Researcher: The target is a PepSY domain-containing protein: MKKVFLITALSLGIVATANAAYISGDYPVCISENAFDRLHTAASHDDKEAVAKLMQTECLFLKEGFPIEKVVSQGWTSGVAHVKVYVKGSGEIIDVWTNSENLKSGKK

The starting antibody Fv, numbered sequentially along each chain, is: VH: QVQLLQSGAELVRPGSSVKISCKASGYSISKAYMHWVKQRPGQGLEWIGQILAFFDVVHYNGNFRDKATLTADKSSSTAYMHLSSLTSEDSAVYFCARTWGLEYAFDYWGQGTLVTVSA VL: DIQMTQSPASLSVSVGETVTITCRASENIKKYLIWYQQKQGKSPQLLVYAASNLEDGVPSRFSGSGSGTQYSLKINSLQSEDFGSYYCQHYDFTAYTFGAGTKLEIK

Structure prediction before any mutation:
């Protein structure tokens, strides 16, 4: 296990419902829950081949401050958050899954 | 501001090796892919490979798997490319370049490092 | 790997003209296509990503278009600073493939 974000990240269940939300950038996001679960498992087992494939296809780091269009769920006990983000290139809003600690609230 | 600053030109003999560097400033090198691109004199661009330092994962263009080795030092914010068993075919300008995000575009490039392999 | 066929290889044109550079992919690349400009002796610079989105700071006389296997970069009212080489590029999550380039020269 190489990274804190993939080891039982403590999720504080404080949700600032009226404030703008953004990505901290400290953790990867994945375009499906299945991909996020696979990344967590692969990283916890130091499976570099599986991590490389996931980070080339279904997972990436978003830049610090990347805006969140909607917080769908944030599981403070599970440590998993589901959010919607805007993809500038495609013009679409997509769902991504990430560590709950990757979500920040407040003015950005 | 994001900046990629590469090491200086190299003049080397056939059969030797060279290691060139790309120092990043203005962002966390560990969280974005760093790529290397070859350009022979008067020729186009050829992708060599990529490294994501956060997970220590590397992927190569098959043509370069036995030629190039990519590494990164997160503490110094520097990516490296080692080229081995140099021949005249390796004489080129080598660029580092970054991708970050879902657009998969090389948004910042280093200034290039000229490598000349001469007998 | 996907092959990118870029045309023309070179083009001799005057300031003020409109030019179109094309890039044909060997298979559907779903708008995962990028355009770069490289001035003589300089690094490439990003112009267009996802086939049609201009990078910030790129003049509006540049536009990208296309879908499937056929993509184009258009430069309206060419300026003196636009001369140089242009490259298309595709990413398929395992490799980055560049077109052979188009050299845009002053007539």
């Amino acid at each position: 296990m190489k990274k804190v974000f993939l080891i039982t990240a403590l999720s504080l269940g404080i949700v600032a419902t009226a404030n703008a939300a953004y990505i901290s950038g400290d953790y990867p996001v994945c375009i499906s829950e299945n991909a996020f679960d696979r990344l967590h498992t692969a990283a916890s087992h130091d499976d570099k081949e599986a991590v490389a494939k996931l980070m080339q296809t279904e997972c990436l780091f978003l830049k610090e401050g990347f805006p969140i269009e909607k917080v769908v769920s944030q599981g403070w006990t599970s440590g998993v958050a589901h959010v919607k983000v805007y993809v500038k290139g495609s013009g679409e809003i997509i769902d991504v899954w990430t560590n709950s600690e990757n979500l920040k609230s407040g003015k950005k | 501001q994001v900046q990629l600053l590469q090491s200086g030109a190299e003049l080397v003999r056939p059969g030797s090796s060279v290691k060139i560097s790309c120092k990043a400033s203005g962002y966390s090198i560990s969280k974005a892919y760093m790529h290397w691109v070859k350009q022979r004199p008067g020729q186009g661009l050829e992708w060599i490979g990529q490294i994501l330092a956060f997970f220590d994962v590397v992927h190569y263009n098959g043509n370069f798997r036995d030629k190039a080795t990519l590494t990164a030092d997160k503490s110094s914010s520097t990516a490296y490319m080692h080229l081995s068993s140099l021949t005249s075919e390796d004489s080129a300008v080598y660029f580092c370049a970054r991708t970050w995000g879902l657009e998969y575009a090389f948004d910042y490039w280093g200034q290039g490092t000229l490598v000349t392999v001469s007998a | 790997d996907i092959q990118m066929t870029q045309s023309p290889a070179s083009l001799s044109v005057s300031v003020g003209e409109t030019v179109t550079i094309t890039c044909r992919a060997s298979e559907n690349i779903k708008k995962y296509l990028i355009w770069y400009q490289q001035k003589q002796g300089k690094s490439p610079q990003l112009l267009v990503y996802a086939a049609s989105n201009l990078e910030d700071g790129v003049p509006s006389r540049f536009s990208g278009s296309g879908s499937g296997t056929q993509y184009s970069l258009k430069i309206n009212s060419l300026q003196s600073e636009d001369f140089g080489s242009y490259y298309c590029q595709h990413y398929d999550f395992t490799a980055y493939t560049f077109g052979a380039g188009t050299k845009l020269e002053i007539k």

Modeller: All structures and binding outcomes here are computed predictions, not measurements.

Researcher: Is heavy-chain (HC) p.Asp56Val/p.Asp107Gly an upgrade over the starting reference?

Modeller: No, it's a large predicted downgrade. HC Asp56 and Asp107 form salt bridges with target Lys48 and Lys63, respectively. Without them, no reliable binding arrangement emerges. Lost charge pairing may be responsible, but neither mutation is isolated.

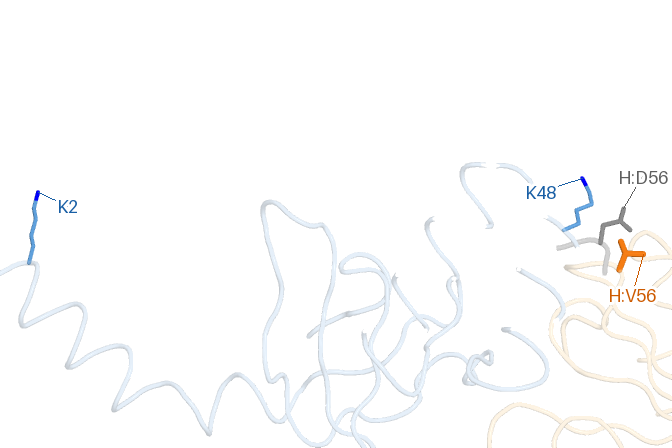
HC p.Asp56Val with target Lys2 and Lys48; close-ups show old side chains gray, new ones orange and target residues blue. These views use one predicted model apiece and draw its polar contacts as dashes; some don't hold up in repeat predictions, and the text doesn't count them.

Researcher: How would you describe the impact of HC p.Phe55Ile with light-chain (LC) p.Tyr91Asn?

Modeller: Strongly negative, the predictions say. HC Phe55 rests against target Val51, Met55 and Phe61, a hydrophobic patch, while LC Tyr91 has no steady contact. The candidate cannot be placed confidently, and either mutation could be responsible.

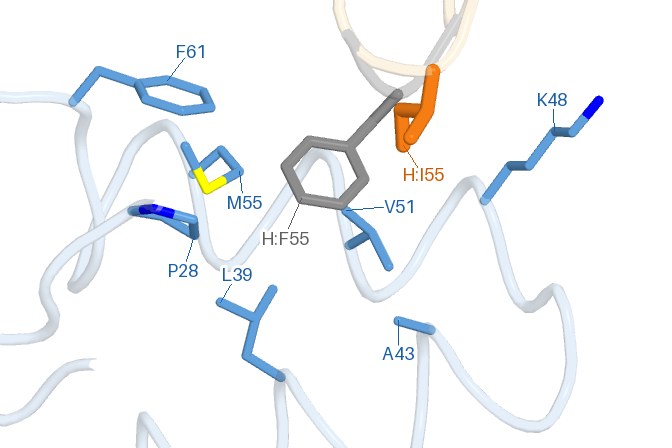
HC p.Phe55Ile with target Val51, Met55 and Phe61.

Researcher: If the binder carried HC p.Tyr33Ala/p.Leu52Phe/p.Val57Ile, would binding get stronger?

Modeller: No, it is predicted to weaken greatly. HC Leu52 meets target Met55, HC Val57 meets target Ala52, and HC Tyr33 grazes the same helix. The two enlarged side chains might crowd it, but the new contacts are uncertain.

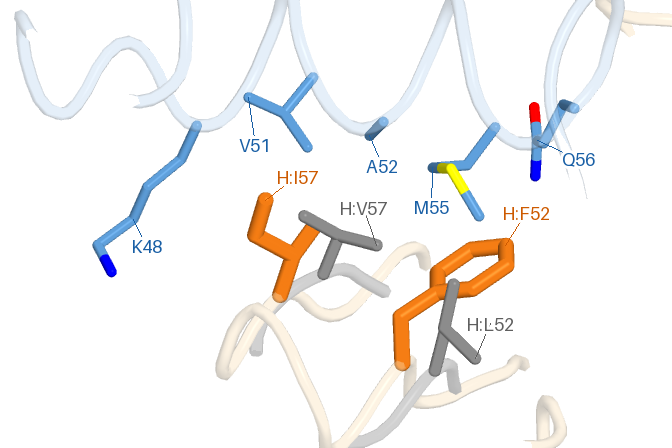
HC p.Leu52Phe/p.Val57Ile with target Val51, Ala52 and Met55.

Researcher: Which direction does binding move with HC p.Phe55Met?

Modeller: Predicted binding stays about flat, so the reference stands. Methionine keeps target Val51 but trades Lys48, Met55 and Phe61 for Ala43 and Asp46. HC Phe54 and Val57 replace HC Leu52 against target Met55, perhaps compensating.

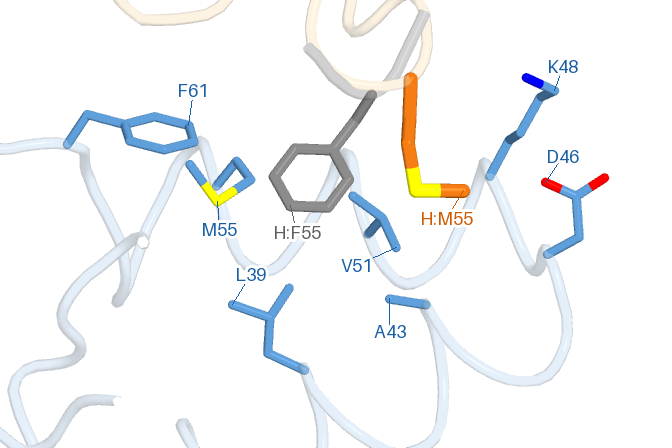
HC p.Phe55Met with target Ala43, Asp46, Val51 and Met55.

Researcher: So if I introduce LC p.Phe93Ser, does binding go down?

Modeller: No, predicted binding goes up, and this becomes the reference. Phenylalanine in this CDR3 position lies against target Gln56 and Thr57, which serine only brushes. That polar surface may suit a large hydrophobic ring poorly.

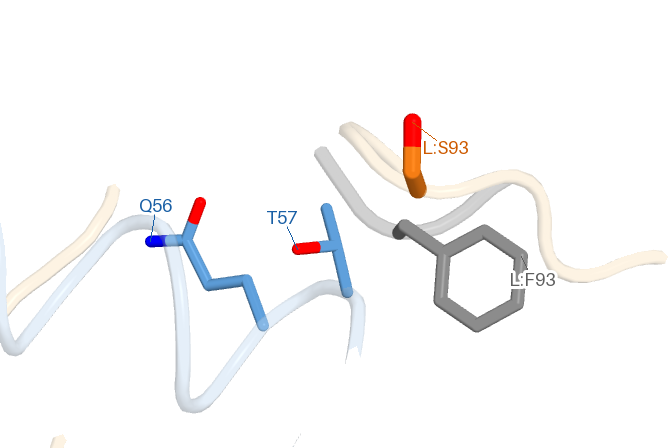
LC p.Phe93Ser with target Gln56 and Thr57.

Researcher: Does HC p.Asp107Ser leave binding unchanged?

Modeller: No, modelled binding falls sharply, leaving no dependable pose. HC Asp107 only grazes target Lys63 in this reference, so direct contact explains little. Its negative charge may offset repulsion between that lysine and HC Arg98.

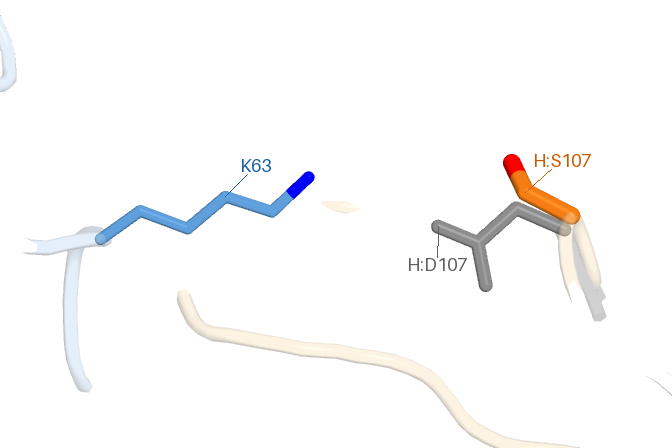
HC p.Asp107Ser overlaid on the reference pose, with target Lys63.

Researcher: Is HC p.Phe55Leu an upgrade over the reference?

Modeller: No, it's a predicted downgrade. Leucine retains target Val51 but loses Met55 and Phe61. The binder shifts, and the salt bridge from HC Asp56 to target Lys48 breaks. Leucine may lack the reach of phenylalanine or methionine.

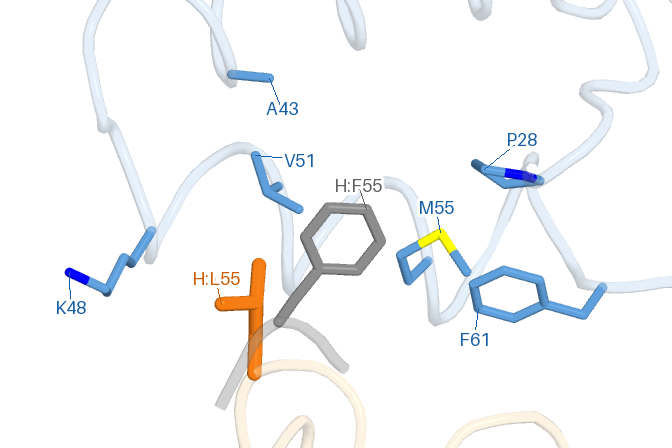
HC p.Phe55Leu with target Lys48, Val51, Met55 and Phe61.

Researcher: How would you describe the impact of HC p.Phe55Tyr?

Modeller: Positive, by prediction, and it joins the reference. Tyrosine preserves the ring's contacts with target Val51, Met55 and Phe61, and its backbone hydrogen-bonds to target Lys48. Phenylalanine makes that bond in the starting design too, so the contacts don't fully explain the gain.

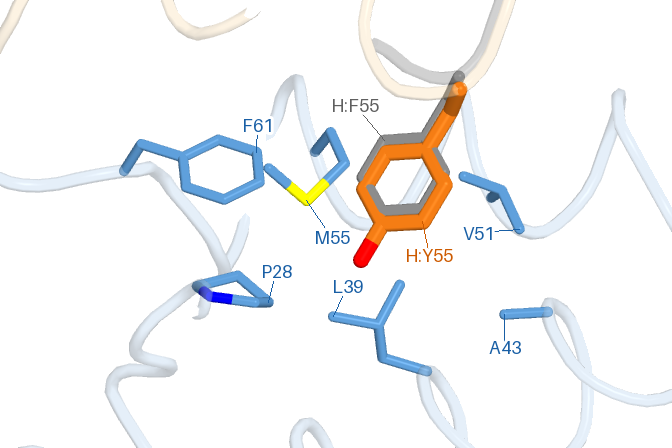
HC p.Phe55Tyr with target Val51, Met55 and Phe61.

Researcher: If the binder carried HC p.Phe54Gln, would binding get stronger?

Modeller: No, it is expected to weaken greatly. Glutamine still touches target Phe61, but an amide probably substitutes poorly for contact between aromatic rings. HC Asp56 also loses its salt bridge to target Lys48, although HC His59 gains a hydrogen bond to target Gln56.

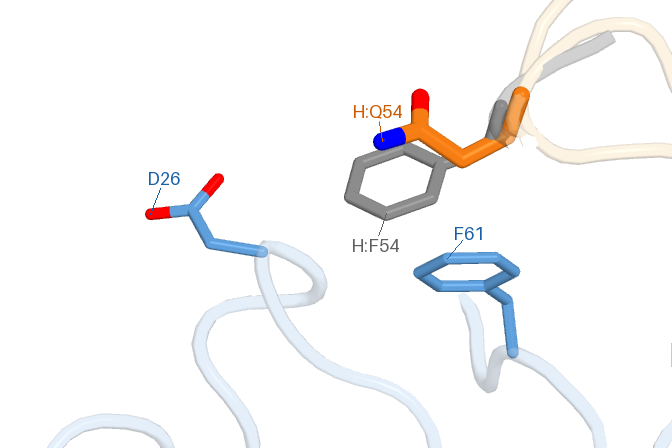
HC p.Phe54Gln with target Asp26 and Phe61.

Researcher: Which direction does binding move with LC p.Ala50His/p.Ser93Pro?

Modeller: Upward in the prediction, and both carry forward. Where alanine simply touches target Gly89, LC His50 also hydrogen-bonds to its backbone and reaches target Ser90. LC Pro93 settles against target Thr57, and HC Glu103 gains a hydrogen bond to target Lys88's backbone. Engaging that loop plausibly helps, though neither mutation earns separate credit.

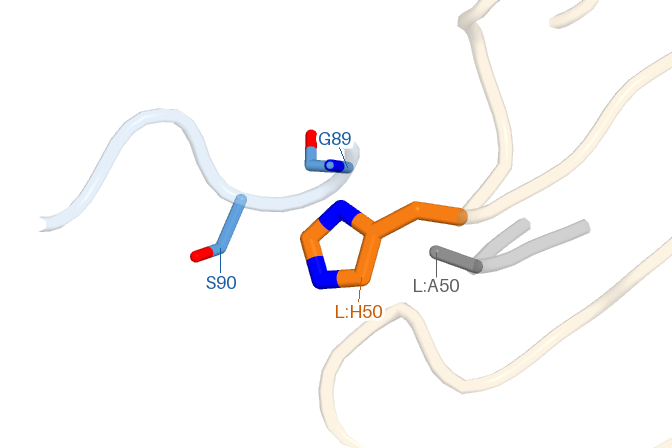
LC p.Ala50His with target Gly89 and Ser90.

Researcher: So if I introduce HC p.Gly101Ser, does binding go down?

Modeller: Yes, predicted binding drops. Glycine lightly touches target Leu60 and Phe61, and serine only Leu60. These contacts hardly explain the drop; HC CDR3 may need glycine's small size or backbone freedom.

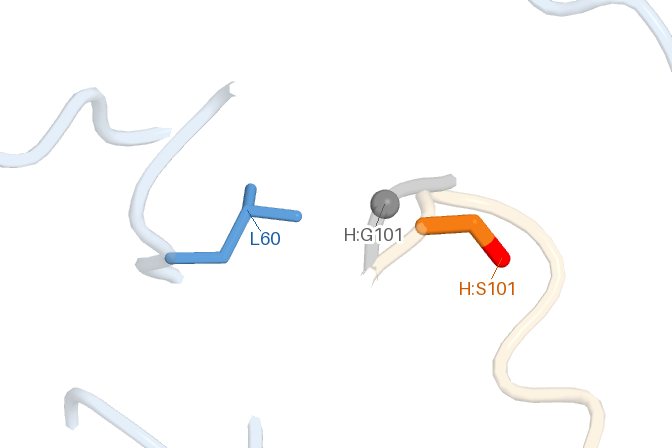
HC p.Gly101Ser with target Leu60.

Researcher: Does HC p.Tyr33Asp/p.Val58Met with LC p.Pro93His leave binding unchanged?

Modeller: No, computed binding goes up, making this the reference. HC Asp33 gives up tyrosine's hydrogen bond to target Met55's backbone, HC Met58 skims target Ala52 instead of Gln56, and LC His93 stays against target Thr57. The benefit may be indirect: the HC Tyr55 and Asp56 backbones gain hydrogen bonds to target Lys48, and HC His59 gains one to target Gln56. Each mutation's share is unknown.

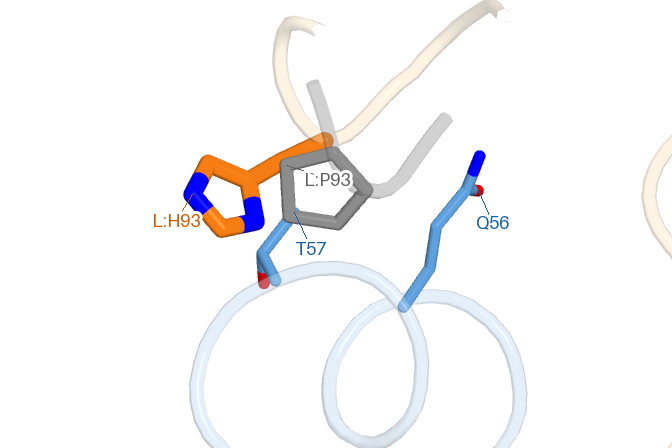
LC p.Pro93His with target Gln56 and Thr57.

Researcher: Is HC p.Tyr55Arg with LC p.His93Arg an upgrade?

Modeller: No, it's a large predicted downgrade. HC Arg55 forms a salt bridge with target Asp46 but abandons Met55 and Phe61, and HC Asp56 loses its bonds to target Lys48. LC Arg93 adds hydrogen bonds to the backbone of target Thr57 and Cys59. Together, the new polar contacts apparently cannot repay the losses.

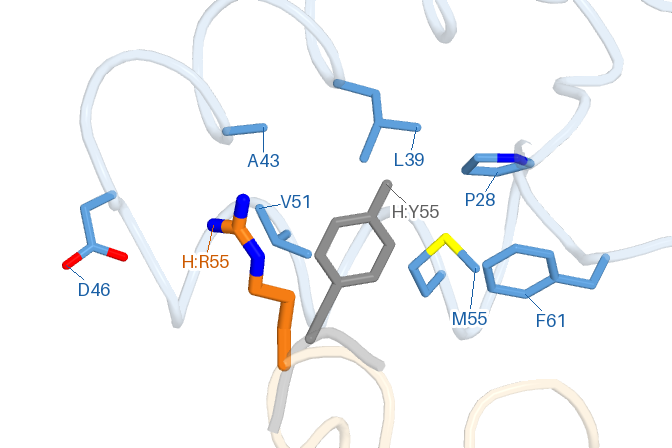
HC p.Tyr55Arg with target Asp46, Val51, Met55 and Phe61.

Researcher: How would you describe the impact of HC p.Phe54Ala/p.Glu103Thr with LC p.Tyr49Phe?

Modeller: Strongly negative in the model, with no trustworthy placement. In the reference, HC Phe54 meets target Phe61, HC Glu103 hydrogen-bonds to the backbone of target Lys88 and Gly89, and LC Tyr49 touches that glycine. The shorter HC side chains may fall out of reach, though the three effects are inseparable.

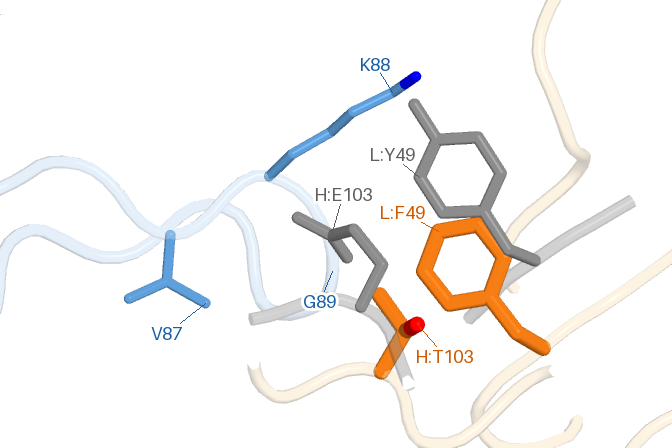
HC p.Glu103Thr and LC p.Tyr49Phe with target Val87, Lys88 and Gly89.

Researcher: If the binder carried HC p.Phe54Ile/p.Val57Met, would binding get stronger?

Modeller: No, predicted binding would weaken severely. Isoleucine removes the ring beside target Phe61, while methionine replaces a compact valine nestled against target Lys48, Val51 and Ala52. Either could spoil the fit, but the resulting pose is too uncertain to tell.

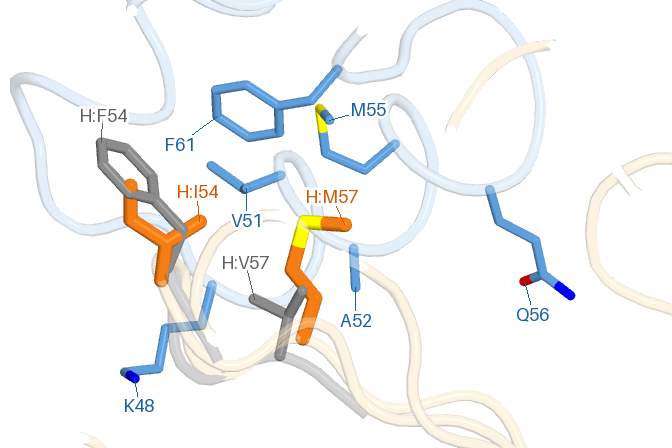
HC p.Phe54Ile/p.Val57Met overlaid on the reference pose, with target Lys48, Val51, Ala52 and Phe61.

Researcher: Which direction does binding move with HC p.Gln50Asn/p.Gly101Arg/p.Glu103Leu?

Modeller: Steeply downward in the prediction, with no convincing complex. HC Gln50 only brushes target Gln56, as HC Gly101 does target Leu60 and Phe61. Arginine may crowd glycine's spot, and leucine's side chain cannot make glutamate's hydrogen bonds to target Lys88 and Gly89. No single cause is established.

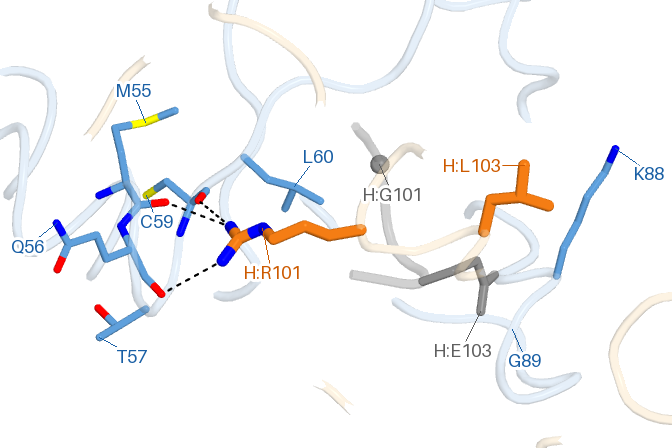
HC p.Gly101Arg/p.Glu103Leu with target Leu60, Lys88 and Gly89.

Researcher: Which design comes out best overall?

Modeller: The one carrying HC p.Tyr33Asp/p.Phe55Tyr/p.Val58Met and LC p.Ala50His/p.Phe93His. Its interface is confidently modelled, and its predicted binding is far better than the starting design's: VH: QVQLLQSGAELVRPGSSVKISCKASGYSISKADMHWVKQRPGQGLEWIGQILAFYDVMHYNGNFRDKATLTADKSSSTAYMHLSSLTSEDSAVYFCARTWGLEYAFDYWGQGTLVTVSA VL: DIQMTQSPASLSVSVGETVTITCRASENIKKYLIWYQQKQGKSPQLLVYHASNLEDGVPSRFSGSGSGTQYSLKINSLQSEDFGSYYCQHYDHTAYTFGAGTKLEIK

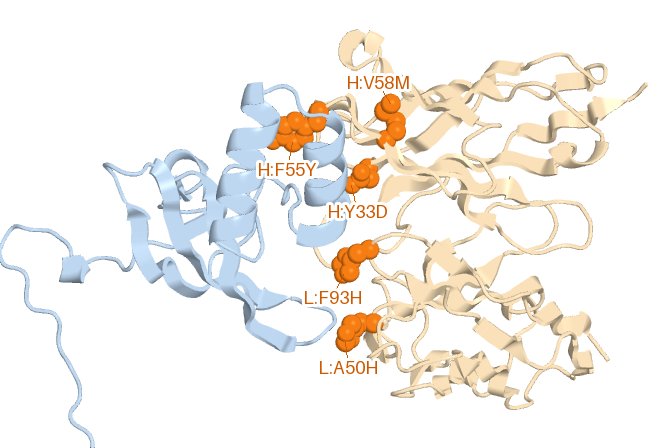
The final complex, with the target pale blue, the binder pale orange and side chains that differ from the start as orange spheres.

Researcher: What does this target want from a binder?

Modeller: The predictions favor aromatic rings in HC CDR2: Phe54 against target Phe61, and Tyr55 across target Val51, Met55 and Phe61. Beside them, they favor compact HC Leu52 and Val57 against the helix, and acidic HC Asp56 paired with target Lys48.

In HC CDR3, the favored design keeps tiny Gly101 and acidic Glu103 and Asp107. HC Glu103 and LC His50 hydrogen-bond to the backbone of the target's Lys88–Gly89 loop. LC position 93 is more permissive, with serine, proline and histidine all appearing in improved candidates. HC Lys31 pairs with target Asp26, HC Trp100 bonds to target Phe61's backbone, and HC Leu102 covers target Leu60, Leu62, Phe66 and Val87, though no candidate varies those three.

The predictions argue against removing the ring at HC 54, putting leucine at HC 55, enlarging HC Gly101, neutralizing HC Asp107, or trading hydrophobic coverage for a new salt bridge.